Interviewer: The target is a DUF2283 domain-containing protein from the TACK group: MRVRYDKRHDILYIDVAPGKKARETQPLNDDIFVDLDEEGNIVGIEIWNASENIVEALAEPLIEKVKKSLEKSVMAGKGS

The starting antibody Fv, numbered sequentially along each chain, is: VH: EVQLQESGAELMKPGASVKISCKATGYIFTASIMEWIKQRPGHSLEWIGEIFLQKLKTYYNEKVKGKVTFTADASSNTAYMQLSSLTSEDSAVYYCARGGKPYDYWGQGTTLTVSS VL: DIELTQSPATLSVTPGDSVSLSCRASQSIGDDLHWYQQKSHESPRLLIKYATYLMSGIPSRFSGSGSGTDFTLSINSVETEDFGVYFCQQLGSDPYTFGGGTKLDIK

Predicted complex (target, then binder):
């Protein structure tokens, strides 16, 4: 498996099976694409707008943890 | 079946301009990078530049600054390269290729001949 | 600009011979070196990406090796369809550059 970041275009390329033939490329969404072999196995993944997508993926769980912490503080303050 | 189909051969006079087209099929055009490559007879391949089709951002080899302009039309899945102020040194075969990764698909080439 | 120097310029062989084609970069490019074959009147065809990865549909007699500045394309037991010009290319630094090519001719 080989990973390459294209800094100019902000694309993360993940070559899951570098020696395998890619038959087609399918979009998972506007920014994420998968390359498939003849058997339908994933041989490659492209993540476009990679810096934004990676940050969002990391930030979401952190935001939820902060929100739950604030909710706990508000409820504790009222219990008194 | 990815395919890149270039426009036909061009015979031009010095000082003119020409626009070469590259129509892409078999993949998502706007989620791709198009490369342009020049090959003069008996010479190696020379990278001209690329267009990042998602944002229509262009990058040119400094050697072709002011000579070449890249554009694209997403509705027709077509990239364009315009060459201006043609000279005999512009006589070559011009290829488009799919970039972002090593060039796995190439157009068939457009032969440009500039003669007086 | 990164200069890629290919040698020899021409290599004349008989079908069945094994050959090695050299590509040397003027500075380290890691493994961002790719090999293309161009037959007469055809577009280039990608053979090997990232120095060593053979593309689908390319015969197993082709292989690539090297990293950094010194790279080799090897053809074990050349066949008649292998004659043509071989180019190396780097994608590690703008501007992207190609080597001068090695012409593989029938002896």
């Amino acid at each position: 498996m080989r990973v390459r970041y294209d800094k100019r275009h902000d694309i993360l390329y993940i070559d899951v099976a570098p020696g395998k033939k890619a038959r087609e490329t399918q979009p998972l969404n506007d920014d994420i694409f998968v390359d498939l072999d003849e058997e339908g196995n994933i041989v490659g993944i492209e993540i476009w707008n990679a810096s934004e997508n990676i940050v969002e993926a990391l930030a979401e769980p952190l935001i939820e943890k902060v929100k739950k912490s604030l909710e706990k503080s508000v409820m504790a303050g009222k219990g008194s | 079946e990815v395919q890149l189909q270039e426009s036909g051969a061009e015979l031009m006079k010095p000082g003119a301009s020409v626009k070469i087209s590259c129509k892409a099929t078999g993949y998502i055009f706007t989620a791709s990078i198009m490369e342009w490559i020049k090959q003069r007879p008996g010479h190696s391949l020379e990278w001209i530049g690329e267009i990042f089709l998602q944002k229509l951002k262009t990058y040119y080899n400094e050697k072709v600054k002011g000579k070449v302009t890249f554009t694209a039309d997403a509705s027709s899945n077509t990239a364009y390269m315009q060459l201006s102020s043609l000279t005999s040194e512009d006589s070559a075969v011009y290829y488009c290729a799919r970039g972002g990764k090593p060039y796995d698909y190439w157009g068939q080439g457009t032969t440009l001949t500039v003669s007086s | 600009d990164i200069e890629l120097t290919q040698s020899p310029a021409t290599l004349s062989v008989t079908p069945g011979d094994s050959v090695s084609l050299s590509c040397r970069a003027s500075q380290s490019i890691g493994d961002d070196l790719h090999w293309y074959q161009q037959k007469s009147h055809e577009s280039p065809r990608l053979l090997i990406k990232y120095a060593t990865y053979l593309m689908s549909g390319i015969p197993s007699r082709f292989s690539g090796s090297g990293s950094g500045t010194d790279f080799t394309l090897s053809i074990n037991s050349v066949e008649t369809e292998d004659f043509g010009v071989y180019f190396c290319q780097q994608l590690g630094s703008d501007p992207y550059t190609f080597g001068g090519g090695t012409k593989l001719d029938i002896k």

Designer: Every structure and outcome here is a computed prediction, untested by experiment.

Interviewer: Take VL Y50E. The tyrosine rests against the target's Arg2 and Arg4, hydrogen-bonding to the latter.

Designer: Predicted binding is unchanged, so the parent sequence stays. Glutamate forms a salt bridge with target Arg2 but sits near the negative Asp15, and attraction and repulsion may cancel.

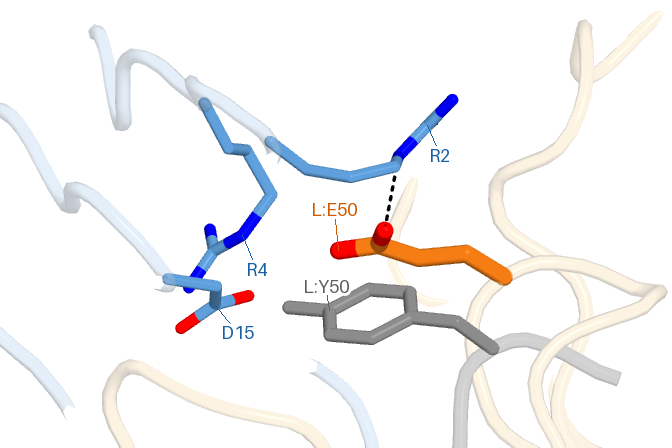
VL Y50E beside target Arg2, Arg4 and Asp15, with the old side chain gray, the new orange and the target blue. Each close-up shows one of several predicted models, with close polar atoms joined by dashes; the text goes by what most predictions agree on, which may be fewer bonds.

Interviewer: What about VH F52I with VL S56Q? The phenylalanine lies against target His9 and Trp48, while the serine grazes the Gly19 to Lys21 loop.

Designer: Computed binding holds level, and neither is kept. Isoleucine makes the same contacts, suggesting the ring is dispensable. Glutamine hydrogen-bonds to target Gly19, but only backbone to backbone.

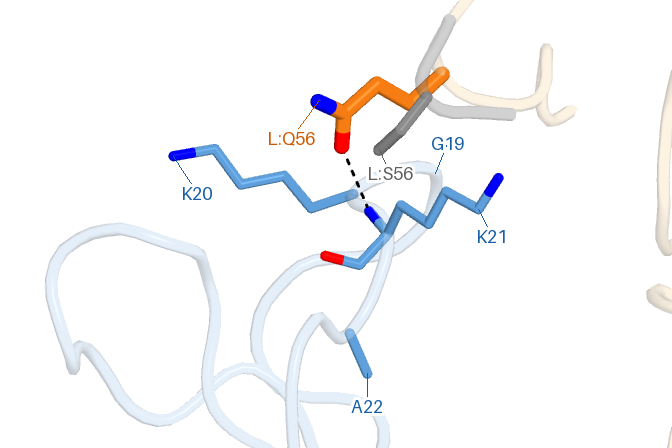
VL S56Q near target Gly19, Lys20 and Lys21.

Interviewer: And VH F52N alone, replacing that ring beside target His9 and Trp48?

Designer: Computed binding goes up, making this the parent sequence. Asparagine hydrogen-bonds to His9, which probably suits histidine's polar ring better than packing alone. VH Ile33 now reaches target Trp48, VH Lys55 bonds to Asn49, and VH Ile28 meets Thr25.

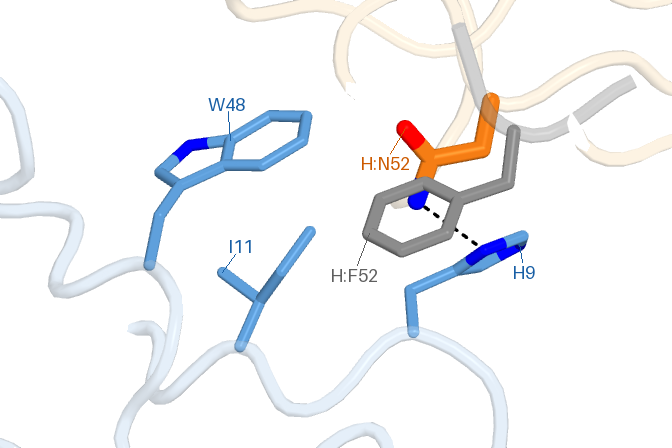
VH F52N with target His9, Ile11 and Trp48.

Interviewer: Next come VH Y59L, VL Y50F and VL D94Q. VH Tyr59 covers target Arg8 and His9, VL Tyr50 touches Arg2 and bonds to Arg4, and VL Asp94 salt-bridges Arg8.

Designer: Predicted binding is reduced, so all are dropped. Phenylalanine packs without the hydrogen bond, leucine hardly reaches target Arg8, and glutamine touches it without pairing charges. Loosening the hold on Arg8 is a plausible cause.

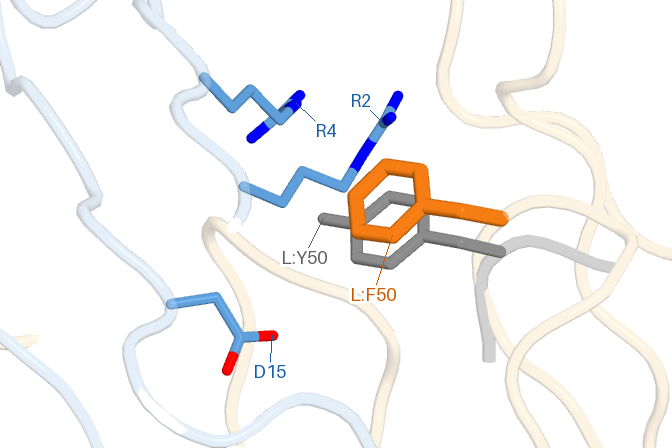
VL Y50F near target Arg2, Arg4 and Asp15.

Interviewer: Suppose VH N52F is paired with VH K101R. The asparagine bonds to target His9, and the lysine salt-bridges Asp35 and Glu46.

Designer: Computed binding goes down sharply, and the parent stands. Arginine keeps both bridges, while phenylalanine trades the hydrogen bond for packing on target His9, Ile11 and Trp48. Undoing the earlier gain probably hurts, though the bulkier arginine may contribute.

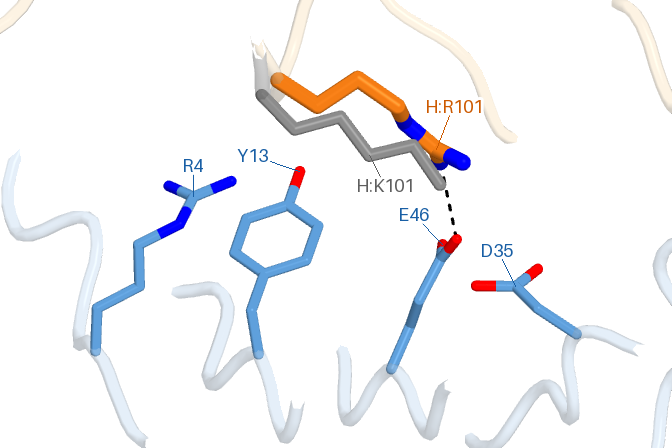
VH K101R among target Arg4, Tyr13, Asp35 and Glu46.

Interviewer: How does VH N52F fare with VH Y103F and VL S93G? Only the asparagine has a steady contact, with target His9.

Designer: Predicted binding is greatly reduced, and the variant is discarded. No reliable bound arrangement emerges, so there are no contacts to read, but losing the asparagine is again a suspect.

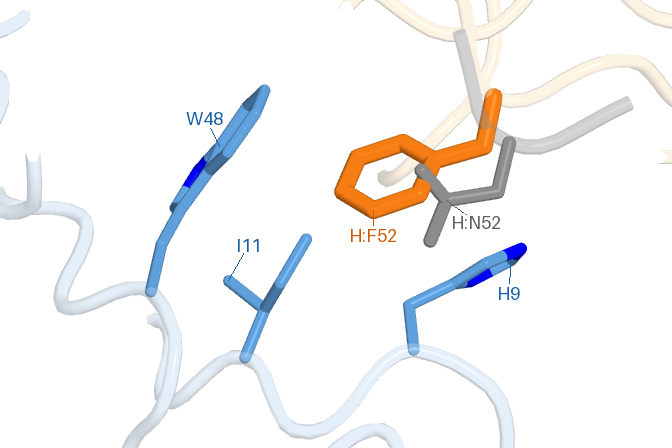
VH N52F beside target His9, Ile11 and Trp48.

Interviewer: Consider VH Y59G with VL L54M. The tyrosine lies on target Arg8 and His9; the leucine skims Gly19.

Designer: Computed binding goes down, so neither stays. Methionine remains marginal, and glycine has no side chain to cover target Arg8 and His9. Both replacements of VH Tyr59 accompany a decline, suggesting its ring matters.

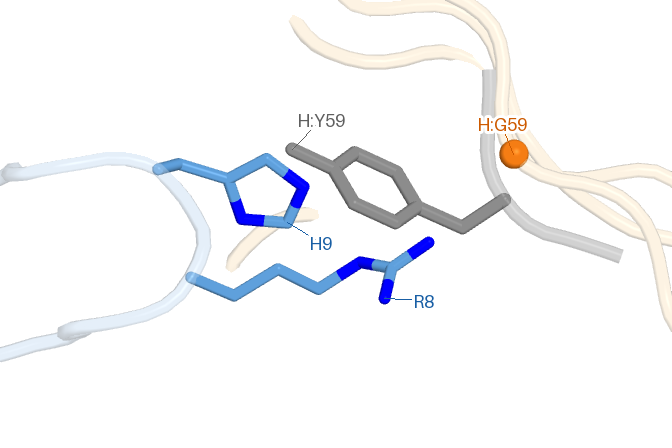
VH Y59G with target Arg8 and His9.

Interviewer: What happens with VH I33F, VH Q54R and VL G92Y? The isoleucine touches target His9 and Trp48, the glutamine touches Trp48, and the glycine has no lasting partner.

Designer: Predicted binding is heavily reduced, with no dependable placement on the target, and all are rejected. Each mutation adds bulk, so crowding is possible, but none can be singled out.

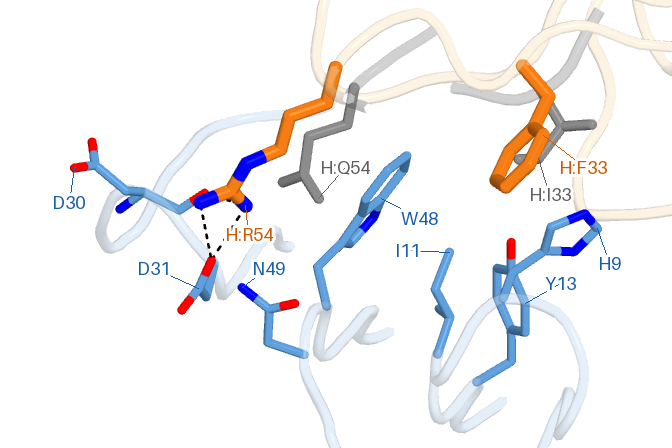
VH Q54R and VH I33F around target His9, Asp31, Trp48 and Asn49.

Interviewer: Now VH D104E, VL Y50F and VL S56R. The aspartate and serine make backbone hydrogen bonds with target Lys21 and Gly19 respectively; the tyrosine touches Arg2 and bonds to Arg4.

Designer: Predicted binding is essentially unchanged, and the parent remains. Glutamate only brushes target Lys21, while arginine packs there and retains the Gly19 bond. Phenylalanine lies against Arg2 and Arg4, so the tyrosine's hydroxyl seems expendable.

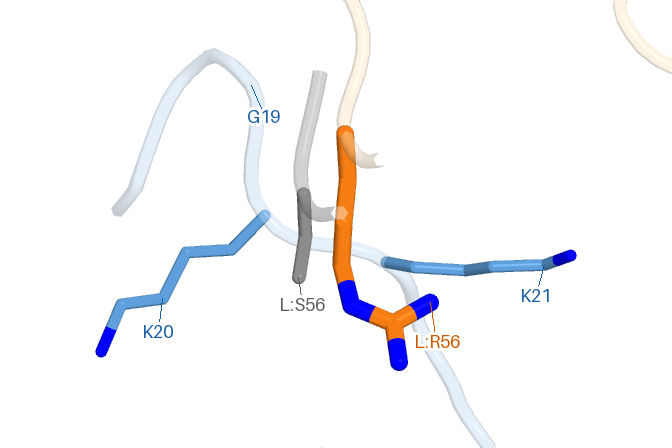
VL S56R alongside target Gly19, Lys20 and Lys21.

Interviewer: And VH E50M, VH N52G and VL L54Y? The glutamate salt-bridges target Arg8 and, like the asparagine, bonds to His9. The leucine just reaches Gly19.

Designer: Computed binding goes down steeply, so these are dropped. The complex has no trustworthy arrangement, perhaps because two polar partners of the target's Arg8 and His9 loop vanish together.

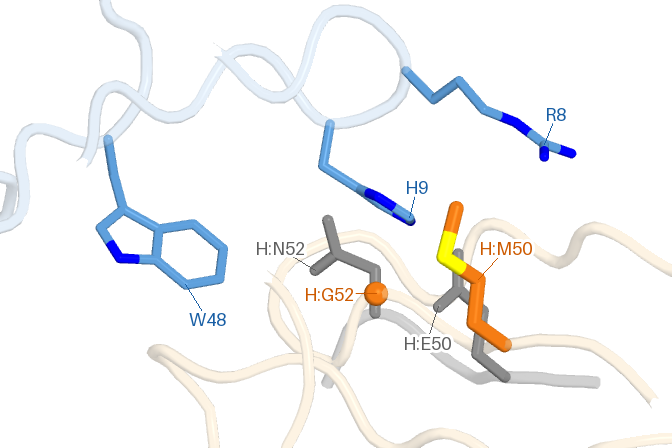
VH E50M and VH N52G near target Arg8, His9 and Trp48.

Interviewer: What of VH Y103F, VL L91M and VL S93G, where no original residue steadily touches the target?

Designer: Computed binding stays about level, and none is adopted. Of the three, only methionine reaches the target, grazing Arg4. Tolerance of VH Y103F and VL S93G here strengthens the suspicion that VH N52F drove their earlier decline.

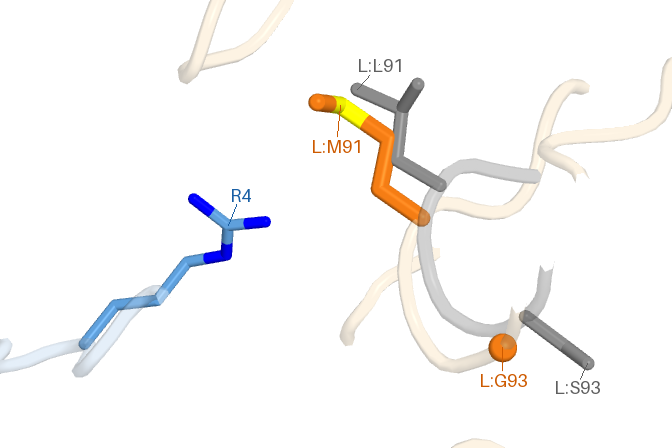
VL L91M and VL S93G with target Arg4.

Interviewer: Does VH Y103F do anything alone, given that the tyrosine has no stable target contact?

Designer: Predicted binding is unchanged, as is the parent sequence. Phenylalanine finds no partner either, so the hydroxyl probably contributes little.

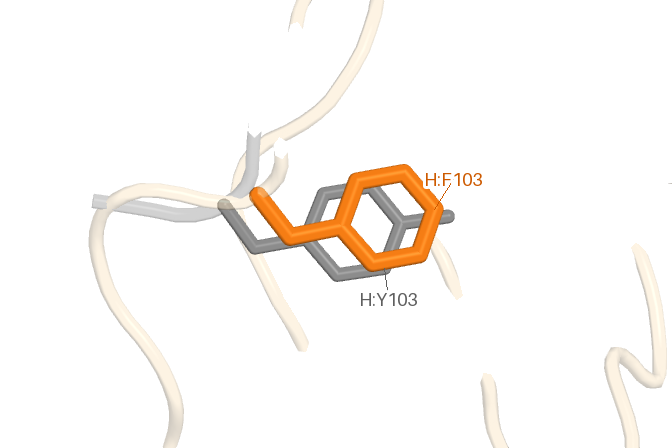
VH Y103F, with no target residue close enough to draw.

Interviewer: Take VH G99M with VL S56L. The glycine is just within reach of target Tyr13, and the serine's backbone bonds to Gly19.

Designer: Predicted binding is reduced, and both are set aside. The antibody shifts: methionine skims target Trp48, leucine meets Arg23 and Glu24, and VH Ile28 loses Thr25, Pro27 and Phe33. A long side chain replacing glycine may force that move, though the leucine could share responsibility.

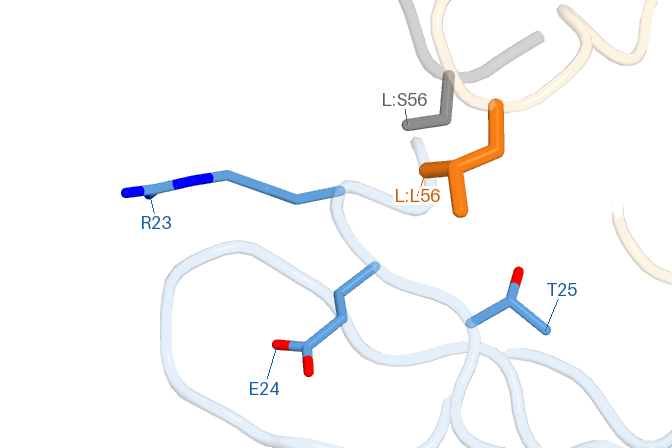
VL S56L near target Arg23, Glu24 and Thr25, with the old binder overlaid on the new pose.

Interviewer: How about VL D32N with VL Y50E? The aspartate has no steady target contact; the tyrosine touches target Arg2 and bonds to Arg4.

Designer: Computed binding goes up, and both enter the parent sequence. Glutamate packs against and salt-bridges target Arg2, still near Asp15, while asparagine makes no lasting contact. VL Y50E alone was neutral in the starting design, so removing a nearby negative charge may help accommodate it.

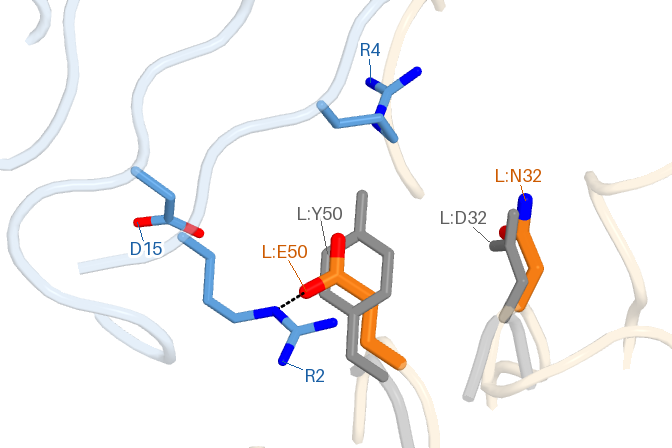
VL Y50E and VL D32N near target Arg2, Arg4 and Asp15.

Interviewer: Then VH I33V with VL E50Y? The isoleucine contacts target His9 and Trp48, and the glutamate pairs with Arg2.

Designer: Predicted binding is reduced, so the parent is retained. The shorter valine touches only target His9, and tyrosine lies on Arg4, giving up the Arg2 bridge. VH Gly100 also loses its backbone bond to Arg4. Any of these could contribute.

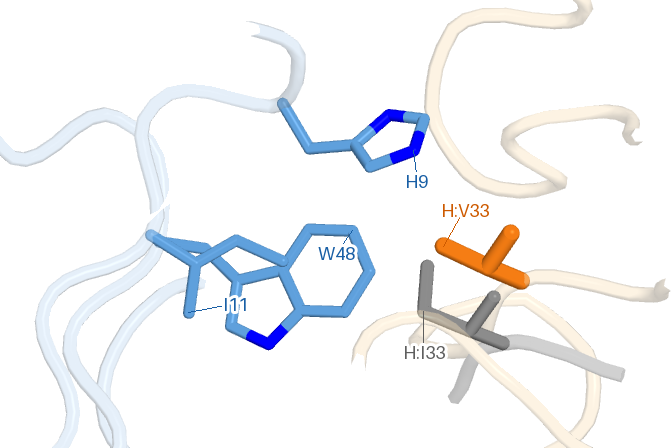
VH I33V beside target His9, Ile11 and Trp48.

Interviewer: What about VH K101T, VL K49R and VL S93G? VH Lys101 salt-bridges target Asp35 and Glu46, VL Lys49 bridges Asp15 and touches Pro18, and the serine has no steady partner.

Designer: Predicted binding is improved, and all three are kept. Threonine gives up both bridges and merely grazes target Arg4. Arginine retains Asp15 and Pro18 but approaches the like-charged Arg4, and glycine finds no partner. VL Glu50 also loses its Arg2 bridge, and VH Ile33 its Trp48 contact. These contacts don't explain the gain.

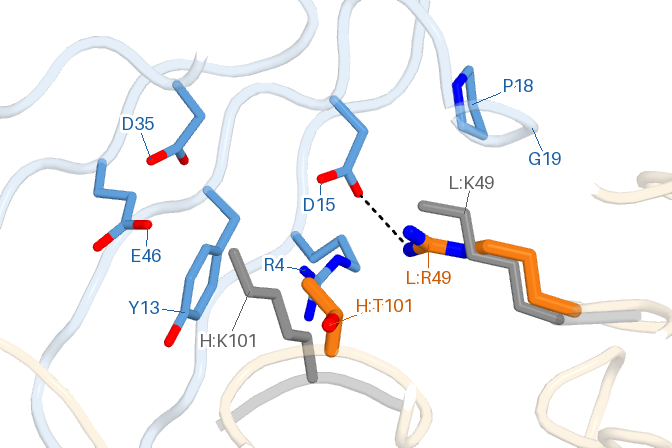
VL K49R and VH K101T with target Arg4, Asp15, Pro18, Asp35 and Glu46.

Interviewer: Which design comes out best overall?

Designer: That last variant, carrying VH F52N and K101T with VL D32N, K49R, Y50E and S93G. Its predicted binding is greatly improved over the start, with moderate confidence in the interface.

Its sequence is: VH: EVQLQESGAELMKPGASVKISCKATGYIFTASIMEWIKQRPGHSLEWIGEINLQKLKTYYNEKVKGKVTFTADASSNTAYMQLSSLTSEDSAVYYCARGGTPYDYWGQGTTLTVSS VL: DIELTQSPATLSVTPGDSVSLSCRASQSIGDNLHWYQQKSHESPRLLIREATYLMSGIPSRFSGSGSGTDFTLSINSVETEDFGVYFCQQLGGDPYTFGGGTKLDIK

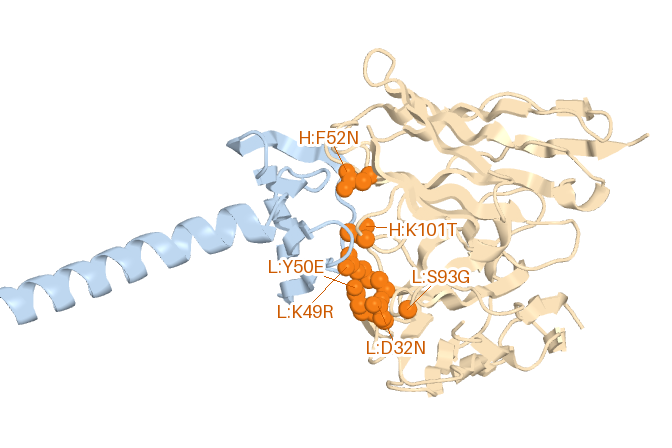
The final complex, with the target pale blue, the binder pale orange and side chains differing from the start as orange spheres.

Interviewer: So what does this target want from a binder?

Designer: The predictions favor polar partners around target Arg8 and His9: acids at VH 50 and VL 94, and asparagine at VH 52, the only gain isolated to one mutation. Tyrosine at VH 59 and isoleucine at VH 33 pack alongside, while nonpolar VH Ile28 and Ala31 cover the target's Pro27, Phe33 and Trp48.

They also favor VL Asp31 and Glu50 facing target Arg2, with a neutral VL 32, and a positive residue at VL 49 opposite Asp15. Salt bridges from VH 101 appear optional.

Avoid hydrophobic side chains at VH 52. On less direct evidence, the predictions also disfavor shrinking VH Tyr59, stripping Arg8 of its acidic partners, and adding bulk at VH 33, 54 or 99.